# Mutations in a minibinder against a YceI-like protein

The binder covers a patch of strands and loops on a lipid/polyisoprenoid-binding YceI-like domain-containing protein from Bacteroidota. This surface mixes small polar residues and glycines with charged and nonpolar side chains, and the 78-residue minibinder meets it with two helices. All structures and binding outcomes here are computed predictions, with no experiment behind them.

Target sequence: MKLRNTVLAALVALGSFAFAGKGVDYKVVKNQSKVTWKGTKVTGEHTGAISIADGKLKSDGKNILSGQFDIDMPSITVTDITDPKSNGDLVGHLKSDDFFSTAKYPKSTLVITKVKPAGKGKYLVTGDLTIKGIKNQVEFPATVVHAGNQIKANANIKVDRTKYDIKYGSGSFFDNLGDKAISNEFELNVNLVAQK

Starting binder: QSRAELERLARLLRRRIKEIQQLIRRLFKEKDEIKQGPGGNSKKAKRRRARKREQIEEYYRQLAEAMRRLREVEKALQ

Predicted structure:
């Protein structure tokens, strides 16, 4: 049995048998795709957006077989704060070493490792998420529609920031925070369009 | 859904949100009191504080969901 004699012996991570169905490559259409983030404090929440820098996935027309997505961390914005100074302060803070350290770690990546059917067009997705150079597994629900030469997907991903050494305002690491405490978990809502 | 039903749901969600906020604040206070009290750095106290942190995170999840639902109801009322 020949696993591709060549190259990418390293690419085991391809989940070797995921390709049994001879999938087709789809590339993310960046201007039709959106990632929003939400963080929660006891007094409320903040929201914003992050851009996908690049992404691809493979599908056999029915199932997603694999995927990899690069996230442009410096692109992070705040969308719910209208005062420009306050908006800029939060954006600057999110980019700082207190949060994402985006100058040092300008890219986050998600590599899909497993896709399990969970109903009509619904899936439970497992992937390796790397933020600040730290990799952790995540599992999240997604909906996926194949439409002509496109795939359209929505996913809601809950991420424990403390697993990525993002500890600012965490009640797990600091006491006496009061209302300044920030939930360890932030949410990402992904609306993705990819095209073959 | 009728306007009256949506308005009632909004009031219920606002009340639930306030209740969750109060629970989170109380849990943080209790967690801090364990640290500041006798034996606050003991293994037992650290475990008690860890359990309260887990409860707080669960209530944060409930808070976020309730806020999301409230925004949906308020949008429908516009």

Each mutant is compared with the parent sequence, the best design up to that point.

## K31Q

Binder K31, on helix 1, forms a salt bridge with target D175. With glutamine here, computed binding goes down sharply. The mutant has no reliable placement on the target, so the lost charge attraction is only a possible cause.

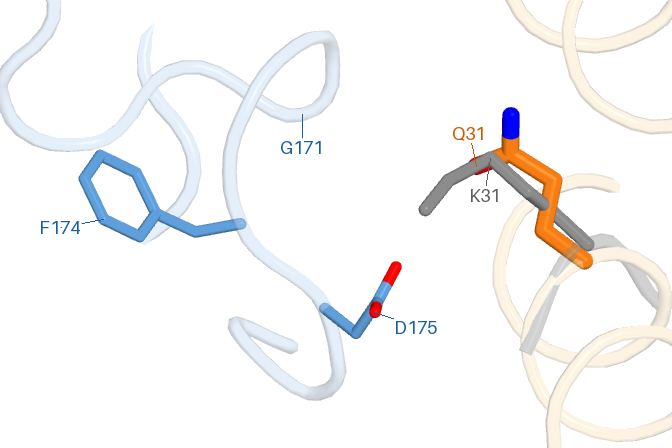
K31Q is overlaid on the parent pose, with the old side chain gray, the new one orange, and target G171, F174 and D175 blue. Each close-up shows one of several predicted models, with close polar atoms joined by dashes; the text goes by what most predictions agree on, which may be fewer bonds.

## M67L

Binder M67, on helix 2, rests against target strand residues G44 and E45. The leucine mutant ranks about the same, and methionine stays. Leucine covers the same residues, suggesting that either sizeable nonpolar side chain serves.

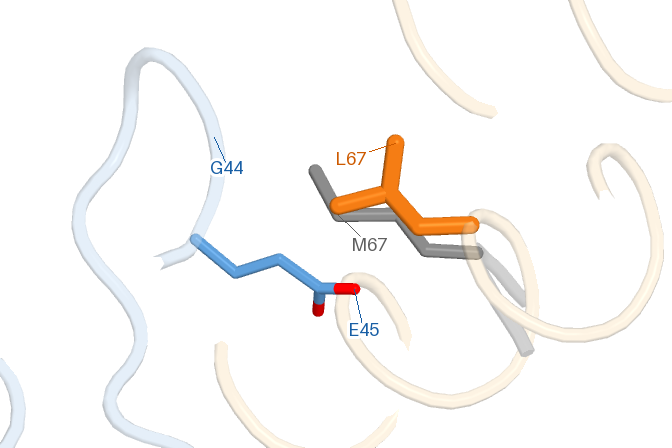
M67L is shown with target G44 and E45.

## A64S

Binder A64, on helix 2, only grazes target K38, T40 and E187. Serine increases predicted affinity, and A64S enters the parent sequence. Its hydroxyl hydrogen-bonds to target K38 and E45, probably engaging these charged neighbours with little added bulk.

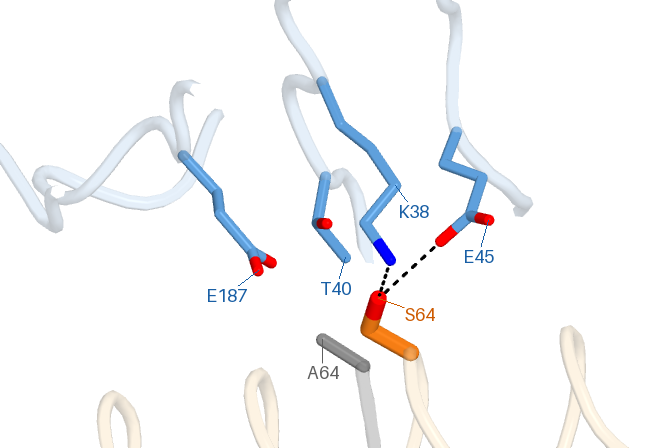
A64S is shown with target K38, T40, E45 and E187.

## E57N

Binder E57, on helix 2, lies against target S183 and N184, hydrogen-bonding to S183 and the N184 backbone. Mutation to asparagine is predicted to weaken binding. N57 holds no steady contact, likely because it is shorter and uncharged. A new hydrogen bond from binder Y60 to the target A181 backbone does not make up the loss.

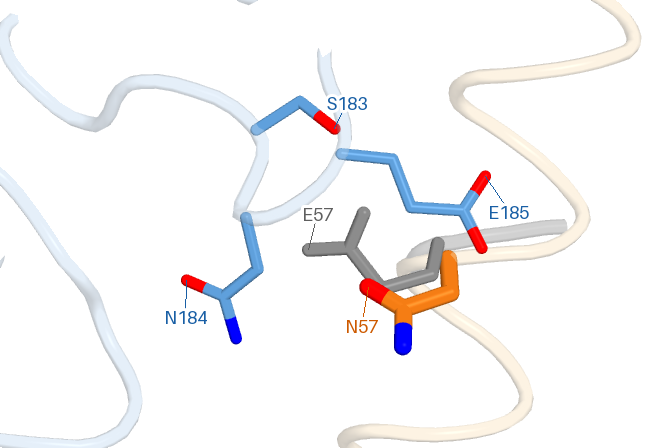
E57N is shown with target S183, N184 and E185.

## S64K

Lysine replaces binder S64, the hydrogen-bond partner of target K38 and E45. The mutant ranks far lower. No dependable complex emerges; a long, positive side chain may crowd the site and repel K38.

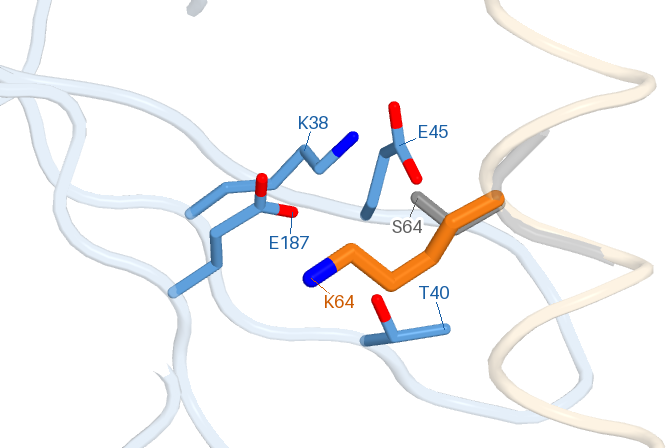
S64K is overlaid on the parent pose beside target K38, T40, E45 and E187.

## R71I

Binder R71, on helix 2, forms a salt bridge with target E45 while sitting near the like charge of target K38. With isoleucine, the design is much less likely to bind, by the model. Its position on the target becomes uncertain, which suggests that the salt bridge is worth more than relief from the repulsion.

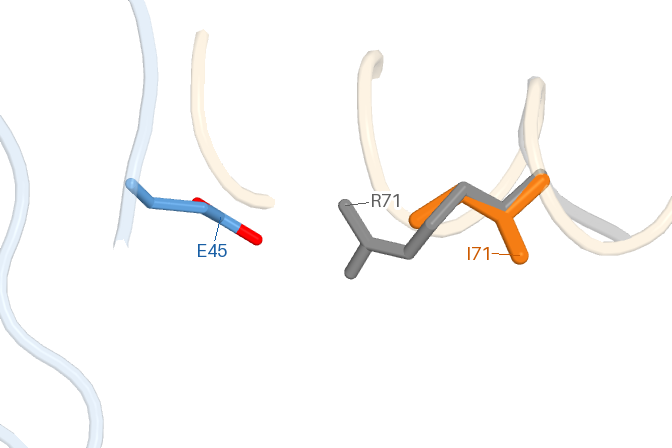
R71I is overlaid on the parent pose beside target E45.

## R61K

Binder R61, on helix 2, makes a salt bridge to E185 on a target strand. Predicted affinity decreases with lysine. K61 keeps the charge but scarcely reaches E185, so arginine's length and broad guanidinium group probably matter.

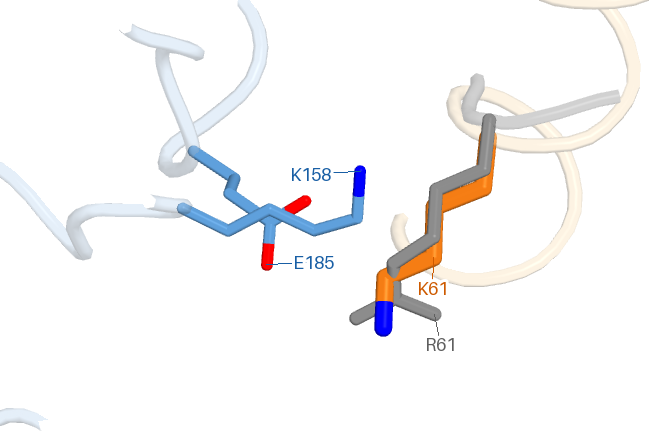
R61K is shown with target K158 and E185.

## E57D

This mutation shortens binder E57, which hydrogen-bonds to target S183 and the N184 backbone, by one carbon. Computed binding goes down. D57 only brushes N184, although binder Y60 again gains a bond to the target A181 backbone. Since the charge is unchanged, lost reach is the likely cause.

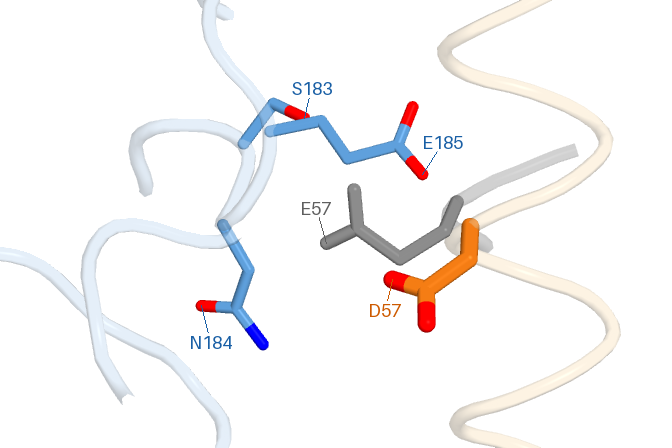
E57D is shown with target S183, N184 and E185.

## K35N

Binder K35, on helix 1, forms a salt bridge with target D175. Asparagine leaves predicted affinity essentially unchanged, and the parent sequence keeps lysine. N35 lies against D175 and hydrogen-bonds to it, while binder K31 gains contact with target G171 and binder Y60 bonds to the target A181 backbone. These contacts may offset the lost charge pair.

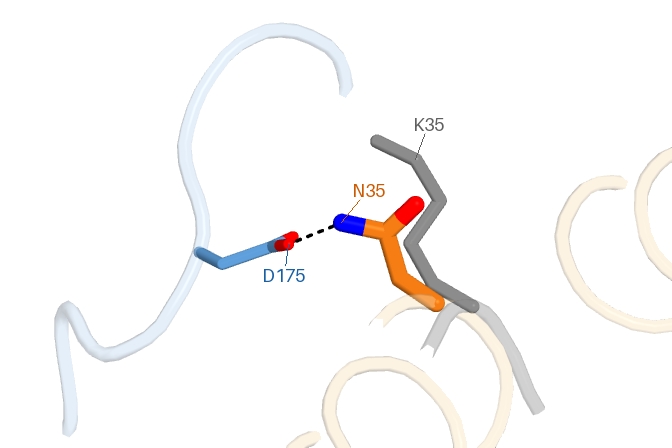
K35N is shown with target D175.

## M67T

Threonine replaces binder M67, which covers target G44 and E45. The mutant ranks lower. T67 makes only marginal contact with E45, binder S64 loses its hydrogen bond to that residue, and binder R71 no longer sits near target K38. Threonine seems too short to fill the space that methionine and leucine occupy.

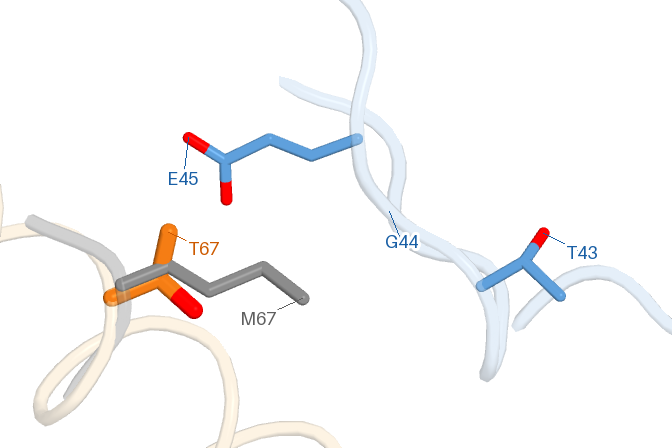
M67T is shown with target T43, G44 and E45.

## Y60E

Binder Y60, on helix 2, sits against target T40, K41 and S183. Glutamate is predicted to weaken binding greatly. The model cannot place this mutant with confidence, plausibly because a broad aromatic surface gives way to a charge that is costly to bury.

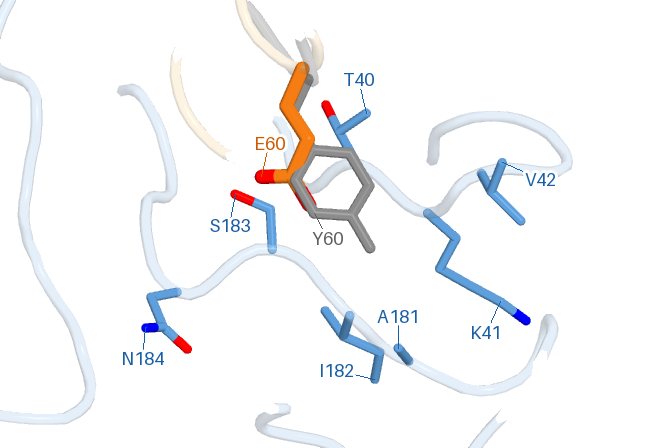
Y60E is overlaid on the parent pose among target T40 to V42 and A181 to N184.

## Y60F

This mutation removes the hydroxyl from binder Y60, whose side chain contacts target T40, K41 and S183. Computed binding goes up, and Y60F joins A64S in the parent sequence. F60 keeps those contacts and adds target V42, A181 and I182, suggesting that the less polar ring settles better among nonpolar residues.

Elsewhere, binder F28 picks up contact with target G171, and binder L63 with target T40. Binder Q21 no longer rests against target V42, and binder S64 loses its bond to target E45.

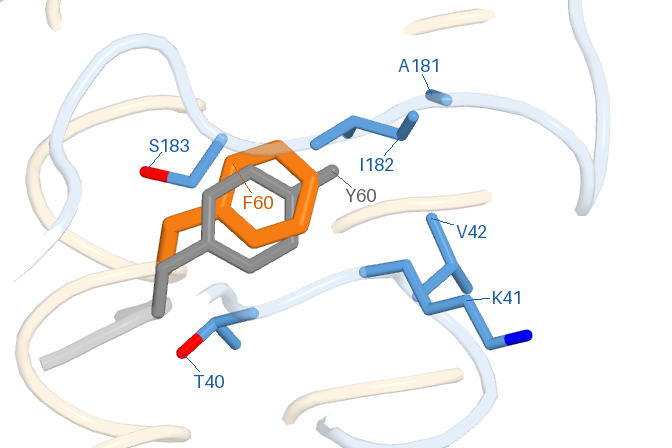
Y60F is shown among target T40 to V42 and A181 to S183.

## S64Q

Binder S64 now hydrogen-bonds to target K38 alone. With glutamine in its place, predicted affinity decreases. Q64 loses that bond and merely skims target T40, K158 and E187. Together with the alanine and lysine results, this points to a site suited to a short polar side chain.

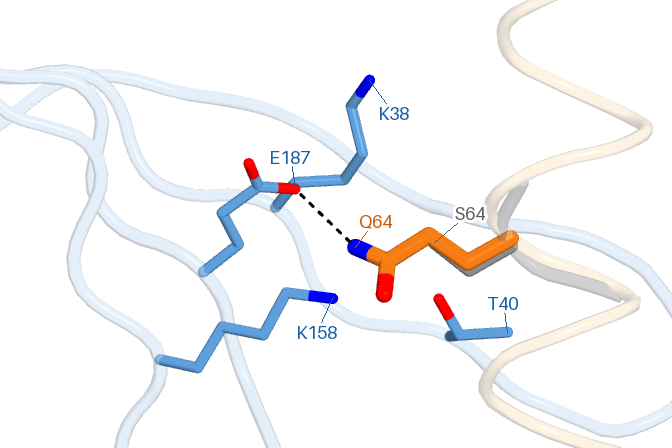
S64Q is shown with target K38, T40, K158 and E187.

## I24W

Binder I24, on helix 1, has only light contact with target V42 in the parent sequence. The tryptophan mutant ranks far lower. It yields no trustworthy bound arrangement, so contacts cannot explain the drop, though the large ring may simply lack room.

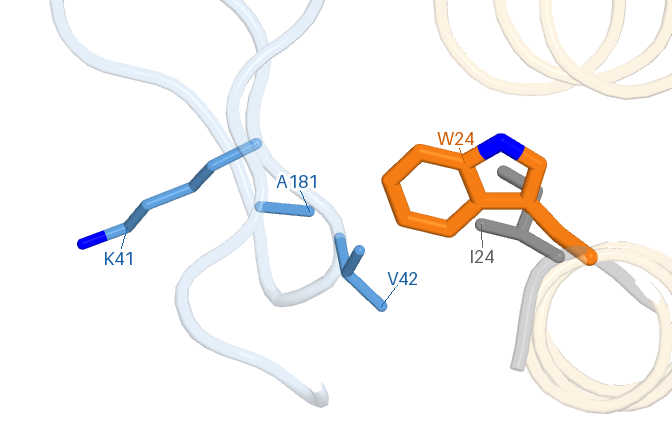
I24W is overlaid on the parent pose beside target K41, V42 and A181.

## R53H

Binder R53, on helix 2, leans on S172 in a target loop. Histidine is predicted to strengthen binding, and R53H is carried forward. H53 lies against target G171 and S172 and hydrogen-bonds to S172, so the compact ring probably fits this loop better. Binder K31 loses its salt bridge to target D175, which suggests that this pair is dispensable here and may not fully explain the K31Q result.

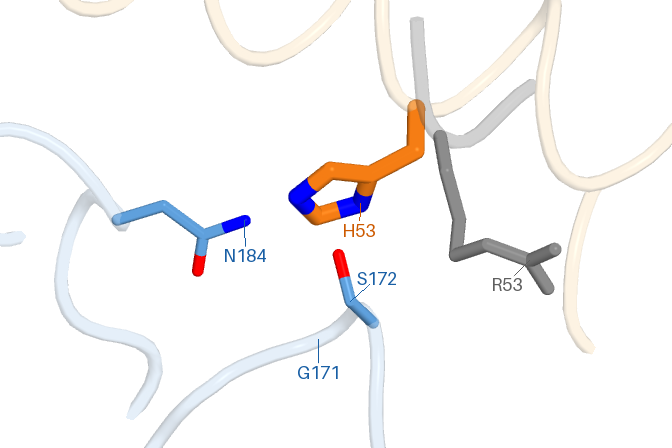
R53H is shown with target G171, S172 and N184.

## E57Q

Glutamine keeps the length of binder E57, still bonded to target S183 and the N184 backbone, but removes its charge. The mutant is less likely to bind, by the model. Q57 retains only a glancing contact with N184. Taken with the asparagine and aspartate mutants, this implies that the site needs both reach and a carboxylate.

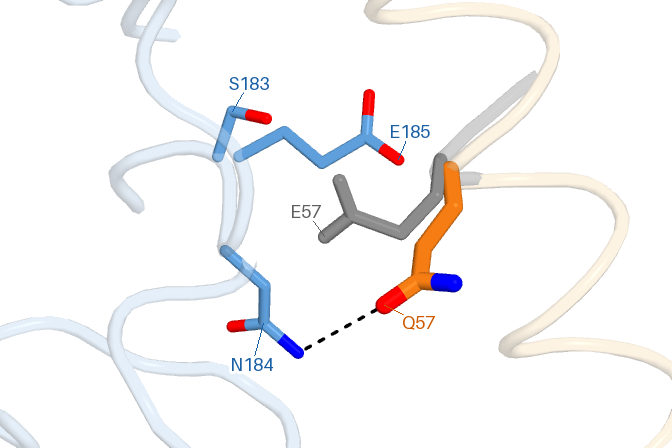
E57Q is shown with target S183, N184 and E185.

## R53H/Y60F/A64S

The best design carries R53H/Y60F/A64S, all on helix 2. It ranks far higher than the starting binder, and its interface is predicted with confidence.

Final binder: QSRAELERLARLLRRRIKEIQQLIRRLFKEKDEIKQGPGGNSKKAKRRRARKHEQIEEYFRQLSEAMRRLREVEKALQ

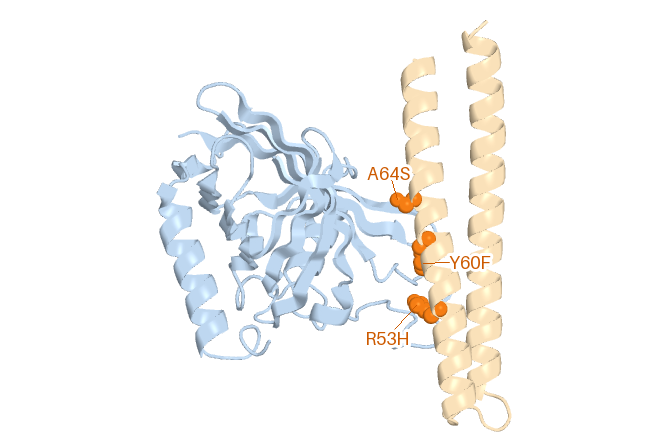
The final complex is shown with the target pale blue, the binder pale orange and the R53H/Y60F/A64S side chains as orange spheres.

## What the target asks of a binder

On binder helix 2, the predictions favor phenylalanine at 60, between target K41/V42 and I182/S183, histidine at 53 against target G171/S172, and a small hydroxyl at 64 for target K38. They favor keeping glutamate at 57 for target S183 and the N184 backbone, and arginines at 61 and 71 for target E185 and E45. Position 67 suits methionine or leucine over target G44/E45.

On helix 1, they favor lysine over glutamine at 31, where the final design bonds to the target G171 backbone, while 35 accepts lysine or asparagine opposite target D175. Binder Q21, R25, F28, D32 and, on helix 2, L63 also contact the target, but their preferences are untested.

The changes to avoid, by the model, are tryptophan at 24, long side chains at 64, glutamate at 60, threonine at 67 and isoleucine at 71. Even conservative replacements at 57 and 61 lower predicted affinity.